Side-chain substitutions in a minibinder for a LysR-family protein

The target is a regulatory helix-turn-helix protein of the LysR family from Thermoactinomycetaceae, possibly a single domain of the full protein.

Target sequence: MEIYQLRYFLTIVKCKNFTKAAKQLHITQPALSKQMKCLEEEMRQKLLLRTRKGVQLTPEGKLLKKHAETILMEVEKVNQYIKKESV

Starting binder, 68 residues long: SEEEEEEIRELERRLRDHAALMPAARARIAEAMRERDSEAEIRFLRRLFAAFLRSYRRVRRRLEEVEA

Computed backbone of the complex, before any changes:
Amino acid sequence: MEIYQLRYFLTIVKCKNFTKAAKQLHITQPALSKQMKCLEEEMRQKLLLRTRKGVQLTPEGKLLKKHAETILMEVEKVNQYIKKESV
Amino acid sequence: SEEEEEEIRELERRLRDHAALMPAARARIAEAMRERDSEAEIRFLRRLFAAFLRSYRRVRRRLEEVEA
């Protein structure tokens, strides 16, 4: 599982729409959908449901949203530290 | 070659990402255990950590191959 897959996931959650999220990420909707399928296969869990009302989170999807936000914030702190020392 | 050097830089970047991801996920597990979160939540976090670890190992193996 890669950082960009977590960011893609969170962007879908924010936009509540695959097509809107793909446009914001500057990728195709099929490419975004493929990456989310890969993410779900790696977790062995469904995370996203496409319904008539749009994109919904499964219980596991809600857990990923909760923890991914914190994890990415911690990673960003580390990356900012490394960037300051490299520059 | 330039292509090999770019691949090495990308693989090293991914290793650094996982070096930060795995401790962050482990910290979420430790917090969930301290807060007595549900068994389902702790199990989910362990799956997440395992997914990061698998990707880290794949990237490390690939880097070793390219540098050999």

The site on the target was largely nonpolar. It included Met1, Ile3 and Leu6 near the N-terminus, Met43, and a helical stretch bearing Leu63, Leu64, His67, Ile71, Val75 and Val78, along with the acidic Glu2 and Glu42. Two binder helices lay against it. Nothing here was measured, and every statement about binding was inferred from computed structures. Each mutant was compared with the template, the best binder up to that point.

The first mutant changed binder Glu41 to Phe and Leu48 to Arg, and was predicted to bind far more weakly. In the second helix, Glu41 had touched target Leu63 and made a salt bridge to Lys66 and a hydrogen bond to His67, while Leu48 lay against target Met1, Met43 and Leu64. The mutant could not be placed reliably. A charge among those nonpolar groups was a plausible cause, though Phe also gave up the polar bonds.

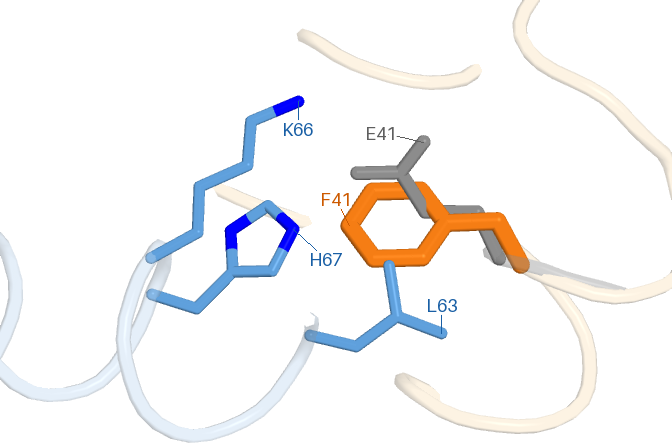
Glu41 to Phe, laid onto the template's pose by target Leu63, Lys66 and His67, with the old side chain gray, the new one orange and target residues blue. Throughout, dashed lines are the polar contacts of just the one model drawn; the discussion ignores those that don't recur across predictions.

Arg28 to Lys with Ser55 to His ranked lower. Lys28, in the first helix, stayed against target Ile71 and formed hydrogen bonds to His67 and Thr70. His55 kept serine's bond to target Glu2 and added one to the Met1 backbone, but binder Ala51 lost its own backbone bond to Met1. Extra hydrogen bonds did not guarantee a better prediction.

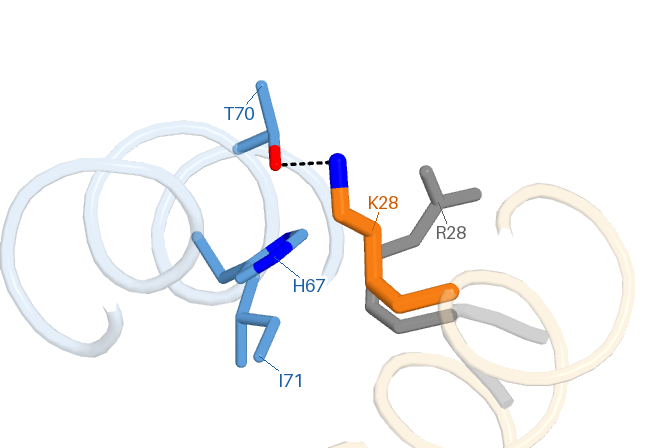
Arg28 to Lys, near target His67, Thr70 and Ile71.

Glu41 to Thr with Ala51 to Val was predicted to bind more tightly and became the template. Thr41 retained only the contact with target Leu63, while the larger Val51 touched Met43 as well as Met1 and Glu42. Binder Arg47 also reached target Met43, and Phe52 reached Ile71. Better nonpolar packing may have outweighed the lost polar bonds, including that of Ser55 to target Glu2, but neither substitution was tested alone.

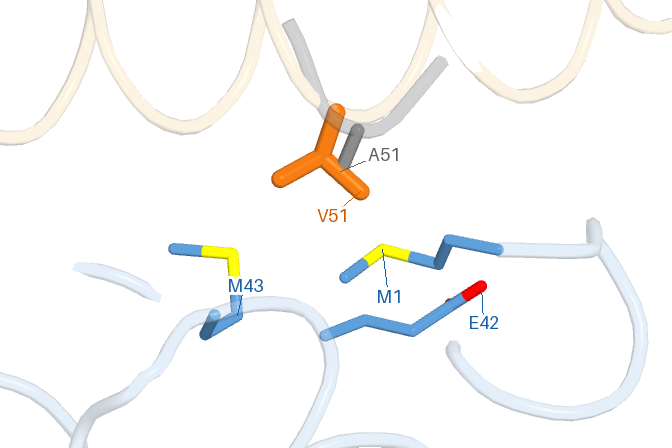
Ala51 to Val, near target Met1, Glu42 and Met43.

Changing Asp17 to Glu and Phe44 to His was predicted to be strongly deleterious. Glu17 still touched target Ile3 and avoided aspartate's close approach to the like-charged Glu2. Phe44 had spanned target Met43, Glu60, Leu63 and Leu64, whereas His44 held only the leucines, with a hydrogen bond to the Leu64 backbone. The smaller, more polar ring probably covered this patch less well.

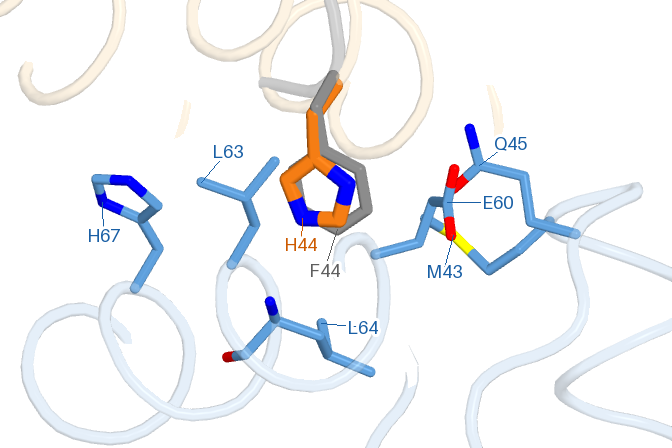
Phe44 to His, with target Met43, Glu60, Leu63 and Leu64.

The mutant carrying Leu48 to Pro and Phe52 to Ala ranked much lower and had no dependable binding mode. The original pair had together covered target Met1, Leu6, Met43, Leu64 and Ile71. Both replacements removed nonpolar bulk, and proline, lacking a backbone amide hydrogen, probably disturbed the second helix too.

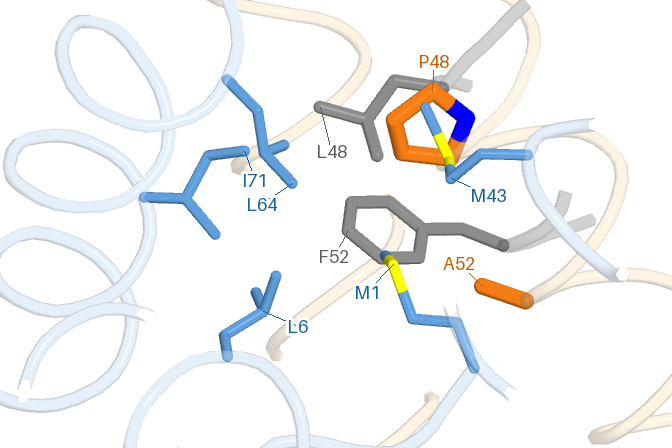
Leu48 to Pro and Phe52 to Ala, with target Met1, Leu6, Met43, Leu64 and Ile71.

Arg14 to Lys, combined with Asp17 to Glu, was predicted to bind much more weakly. Arg14 had formed a salt bridge with target Glu2, but Lys14 found no lasting partner, and binder Arg58 lost its bridge to target Glu42. Glu17 gained a hydrogen bond to target Asn79. Arginine's reach may have mattered, although Glu17 was common to this mutant and an earlier poor one.

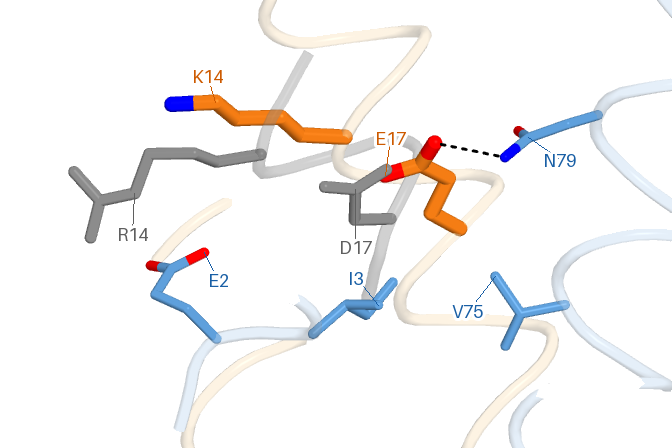
Arg14 to Lys and Asp17 to Glu, with target Glu2, Ile3 and Asn79.

Thr41 to Leu with Leu45 to Asn ranked far below the template. Thr41 had rested on target Leu63 and Leu45 on His67, and the mutant's position was uncertain. Asparagine offers less nonpolar surface to a histidine ring and favors helices less than leucine, which may have contributed.

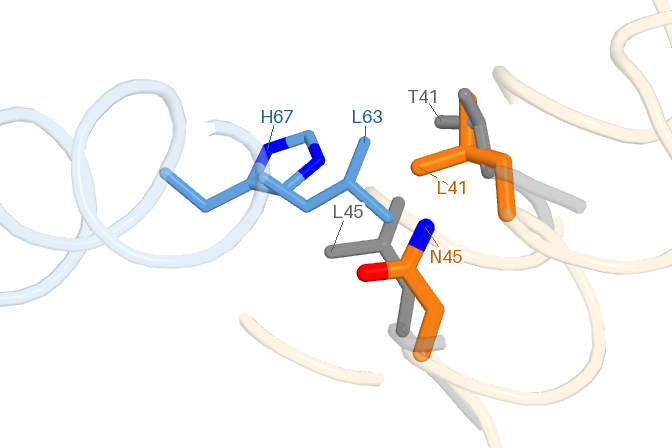
Thr41 to Leu and Leu45 to Asn, by target Leu63 and His67.

For Asp17 to Pro with Leu45 to Ile, the prediction was strongly deleterious. No trustworthy complex emerged to show what became of their contacts with target Ile3 and His67, respectively. Proline could have bent the first helix, obscuring any effect of the milder change to isoleucine.

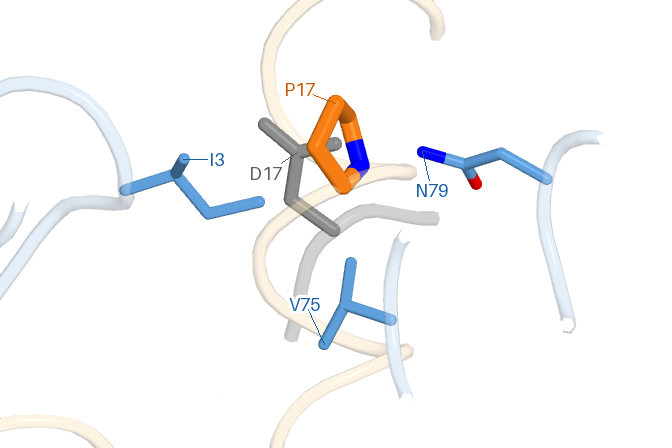
Asp17 to Pro, laid onto the template's pose near target Ile3, Val75 and Asn79.

His18 to Gly together with Phe52 to Pro was predicted to bind far more weakly, and its placement was unresolved. His18 had hydrogen-bonded to the backbone of target Met1, and Phe52 had covered Met1, Leu6 and Ile71. Both side chains gave way to residues that tend to destabilize helices.

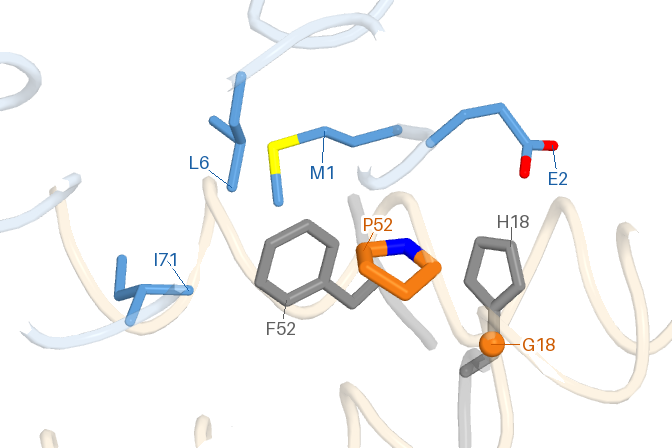
His18 to Gly and Phe52 to Pro, with target Met1, Glu2, Leu6 and Ile71.

Leu21 to Ala with Leu48 to Lys ranked much lower, without a convincing pose. Alanine shortened a side chain that had met target Ile3 and Val75. Lysine, like arginine before it, brought a charge to the position facing target Met1, Met43 and Leu64, where burying it would probably be costly.

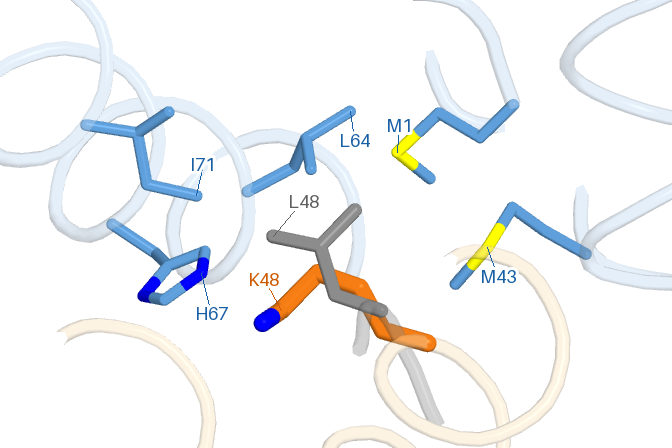
Leu48 to Lys, with target Met1, Met43 and Leu64.

Substituting Ala24 to Leu and Phe44 to Leu was predicted to weaken binding greatly. Ala24 had sat against target Ile71, but Leu24 met Glu74 and Val75 instead, and binder Ala20 lost touch with Val75. Leu44 kept target Met43, Leu63 and Leu64 but missed Glu60. Crowding at position 24, poorer coverage at 44, or both could account for this.

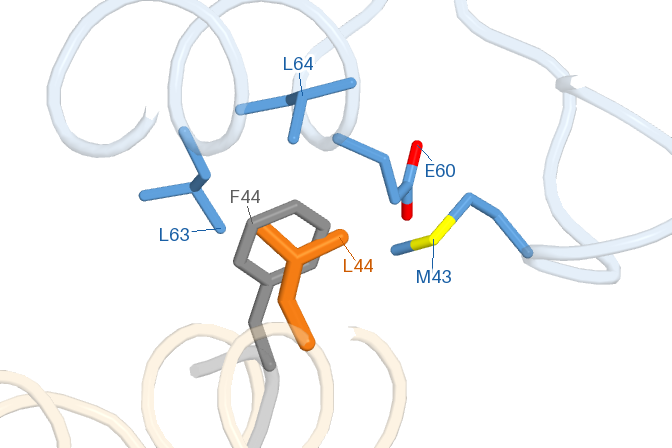
Phe44 to Leu, with target Met43, Glu60, Leu63 and Leu64.

His18 to Ala with Leu45 to Val fell far down the ranking and could not be positioned with confidence. Alanine has no side-chain group to bond to the target's Met1 backbone. Valine is shorter than leucine and branches nearer the backbone, so it may have fitted target His67 poorly.

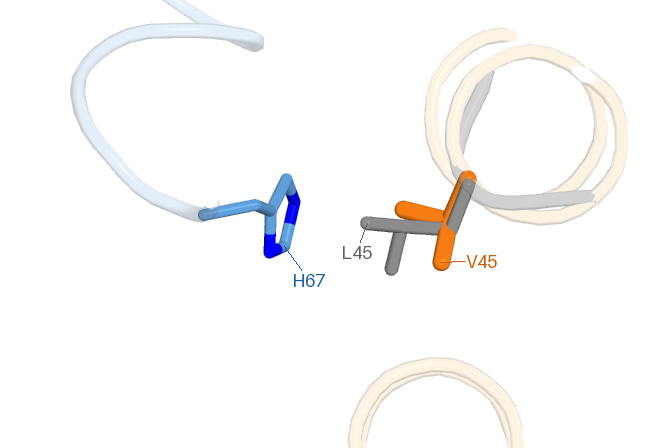
Leu45 to Val, beside target His67.

Ala20 to Leu with Ser55 to Thr was predicted to be beneficial, and both were carried into the new template. Leu20 met the same target residues as alanine, Val75 and Val78, presumably covering them more fully. Thr55 preserved the hydrogen bond that serine by then made to the target's Met1 backbone. The gain came although binder Leu21 lost target Val75, Phe52 lost Ile71 and Arg58 lost its salt bridge to Glu42.

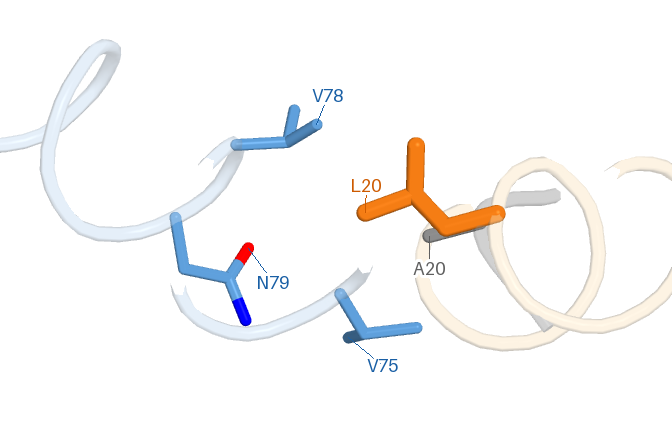
Ala20 to Leu, near target Val75, Val78 and Asn79.

Thr41 to Leu with Thr55 to Ile was predicted to bind much more weakly, with no reliable arrangement on the target. Isoleucine resembles threonine in shape but lacks a hydroxyl to bond with target Met1. Leu41, replacing the threonine beside target Leu63, had also appeared in an earlier poor mutant, so either change could have been responsible.

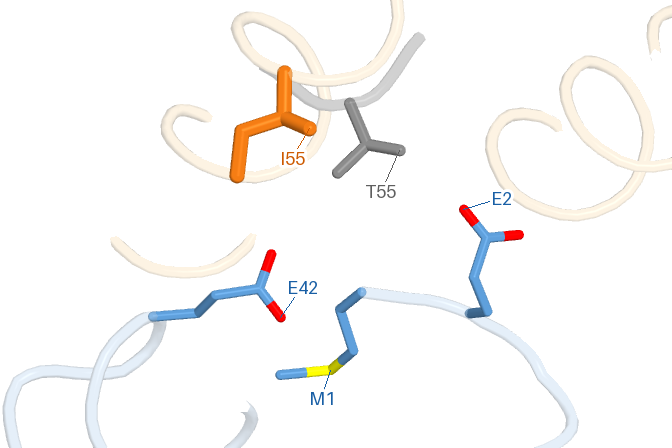
Thr55 to Ile, laid onto the template's pose near target Met1, Glu2 and Glu42.

Arg28 to Leu with Val59 to Ile ranked lower. Leu28 kept target Thr70 and Ile71 and added His67, while Ile59 grazed target Glu2, where valine had made no persistent contact. Binder Phe52 regained target Ile71, but Leu48 lost Leu64. These mixed shifts offered no clear explanation.

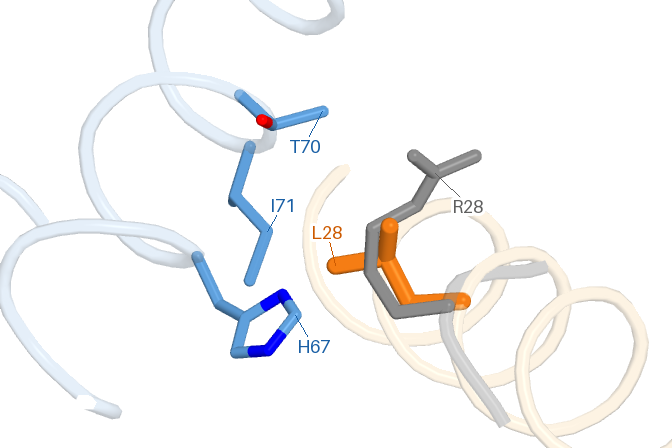
Arg28 to Leu, with target His67, Thr70 and Ile71.

Weaker binding was predicted for Leu21 to Ile with Arg47 to Lys. Ile21 added target Ile71 and Val75 to leucine's contact with Ile3, and Lys47 reproduced arginine's packing and backbone hydrogen bond with target Met43. The contacts did not account for the decline.

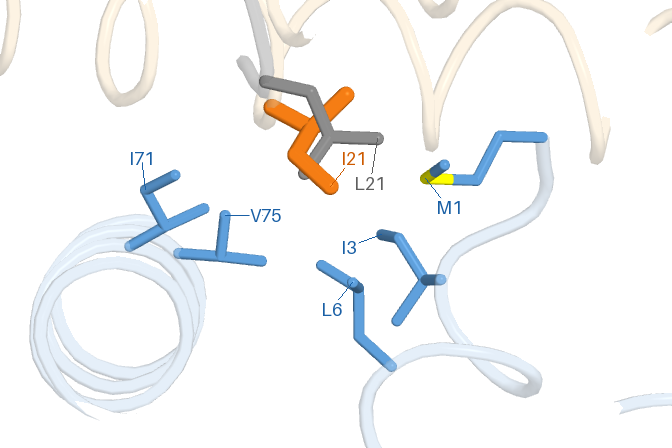
Leu21 to Ile, with target Ile3, Ile71 and Val75.

Leu21 to Glu with Phe52 to Trp was predicted to be highly deleterious, and no credible complex resulted. Glutamate introduced a charge where leucine had met the nonpolar target Ile3. Tryptophan may have been too large for the space beside target Met1 and Leu6.

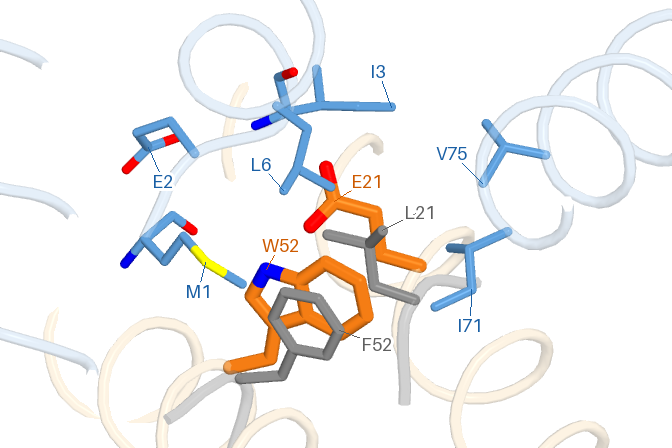
Leu21 to Glu and Phe52 to Trp, with target Met1, Ile3 and Leu6.

Ala25 to Gly with Phe52 to Gln ranked far lower. Glycine gave up alanine's faint contact with target Ile71. Gln52 kept target Met1 but lost Leu6, and binder Asp17 came away from target Ile3. The polar amide was probably a poor replacement for the ring, and glycine may have loosened the first helix.

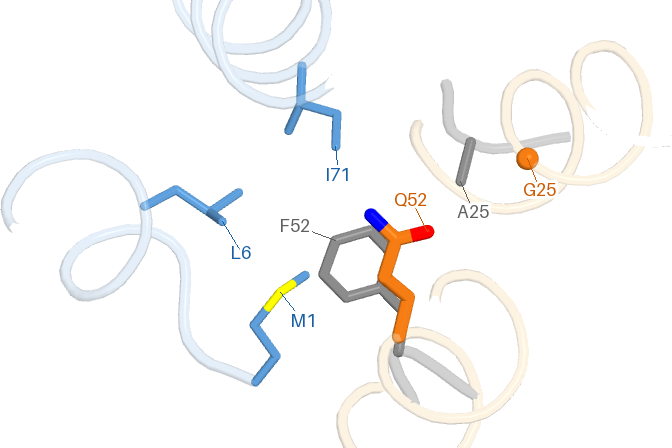
Ala25 to Gly and Phe52 to Gln, with target Met1, Leu6 and Ile71.

The best design overall carried Ala20 to Leu, Glu41 to Thr, Ala51 to Val and Ser55 to Thr. It ranked far higher than the starting binder, and its interface was predicted with confidence.

Final sequence: SEEEEEEIRELERRLRDHALLMPAARARIAEAMRERDSEATIRFLRRLFAVFLRTYRRVRRRLEEVEA

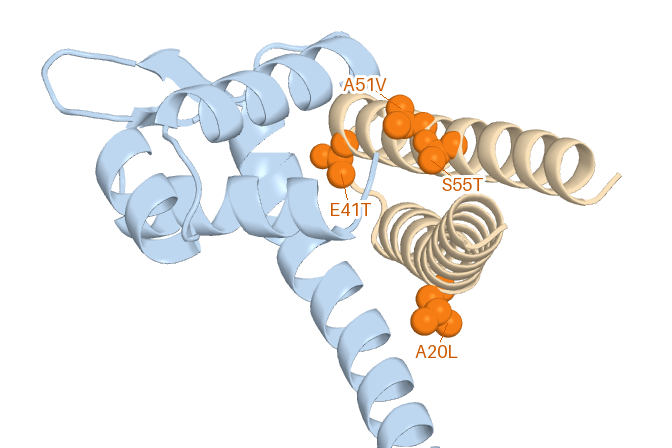
The final complex, with the target pale blue, the binder pale orange and the side chains that differ from the start shown as orange spheres.

Because substitutions came in pairs, preferences at single positions remained inferences. The predictions favored a nonpolar core, with binder Phe44 and Leu48 on target Met43 and Leu64, Phe52 on Met1 and Leu6, Leu21 on Ile3, and Leu45 on His67. Around it they favored more nonpolar bulk at binder positions 20 and 51, facing target Val75 and Val78 and target Met1, respectively, but small side chains at 24 and 41. The preferred polar partners were binder Arg14 for target Glu2, and His18 and Thr55 for the target's Met1 backbone, with arginines retained at 28 and 47. The predictions disfavored charged or polar residues in the core, proline or glycine in the helices, and even similar-looking replacements for the core leucines and phenylalanines.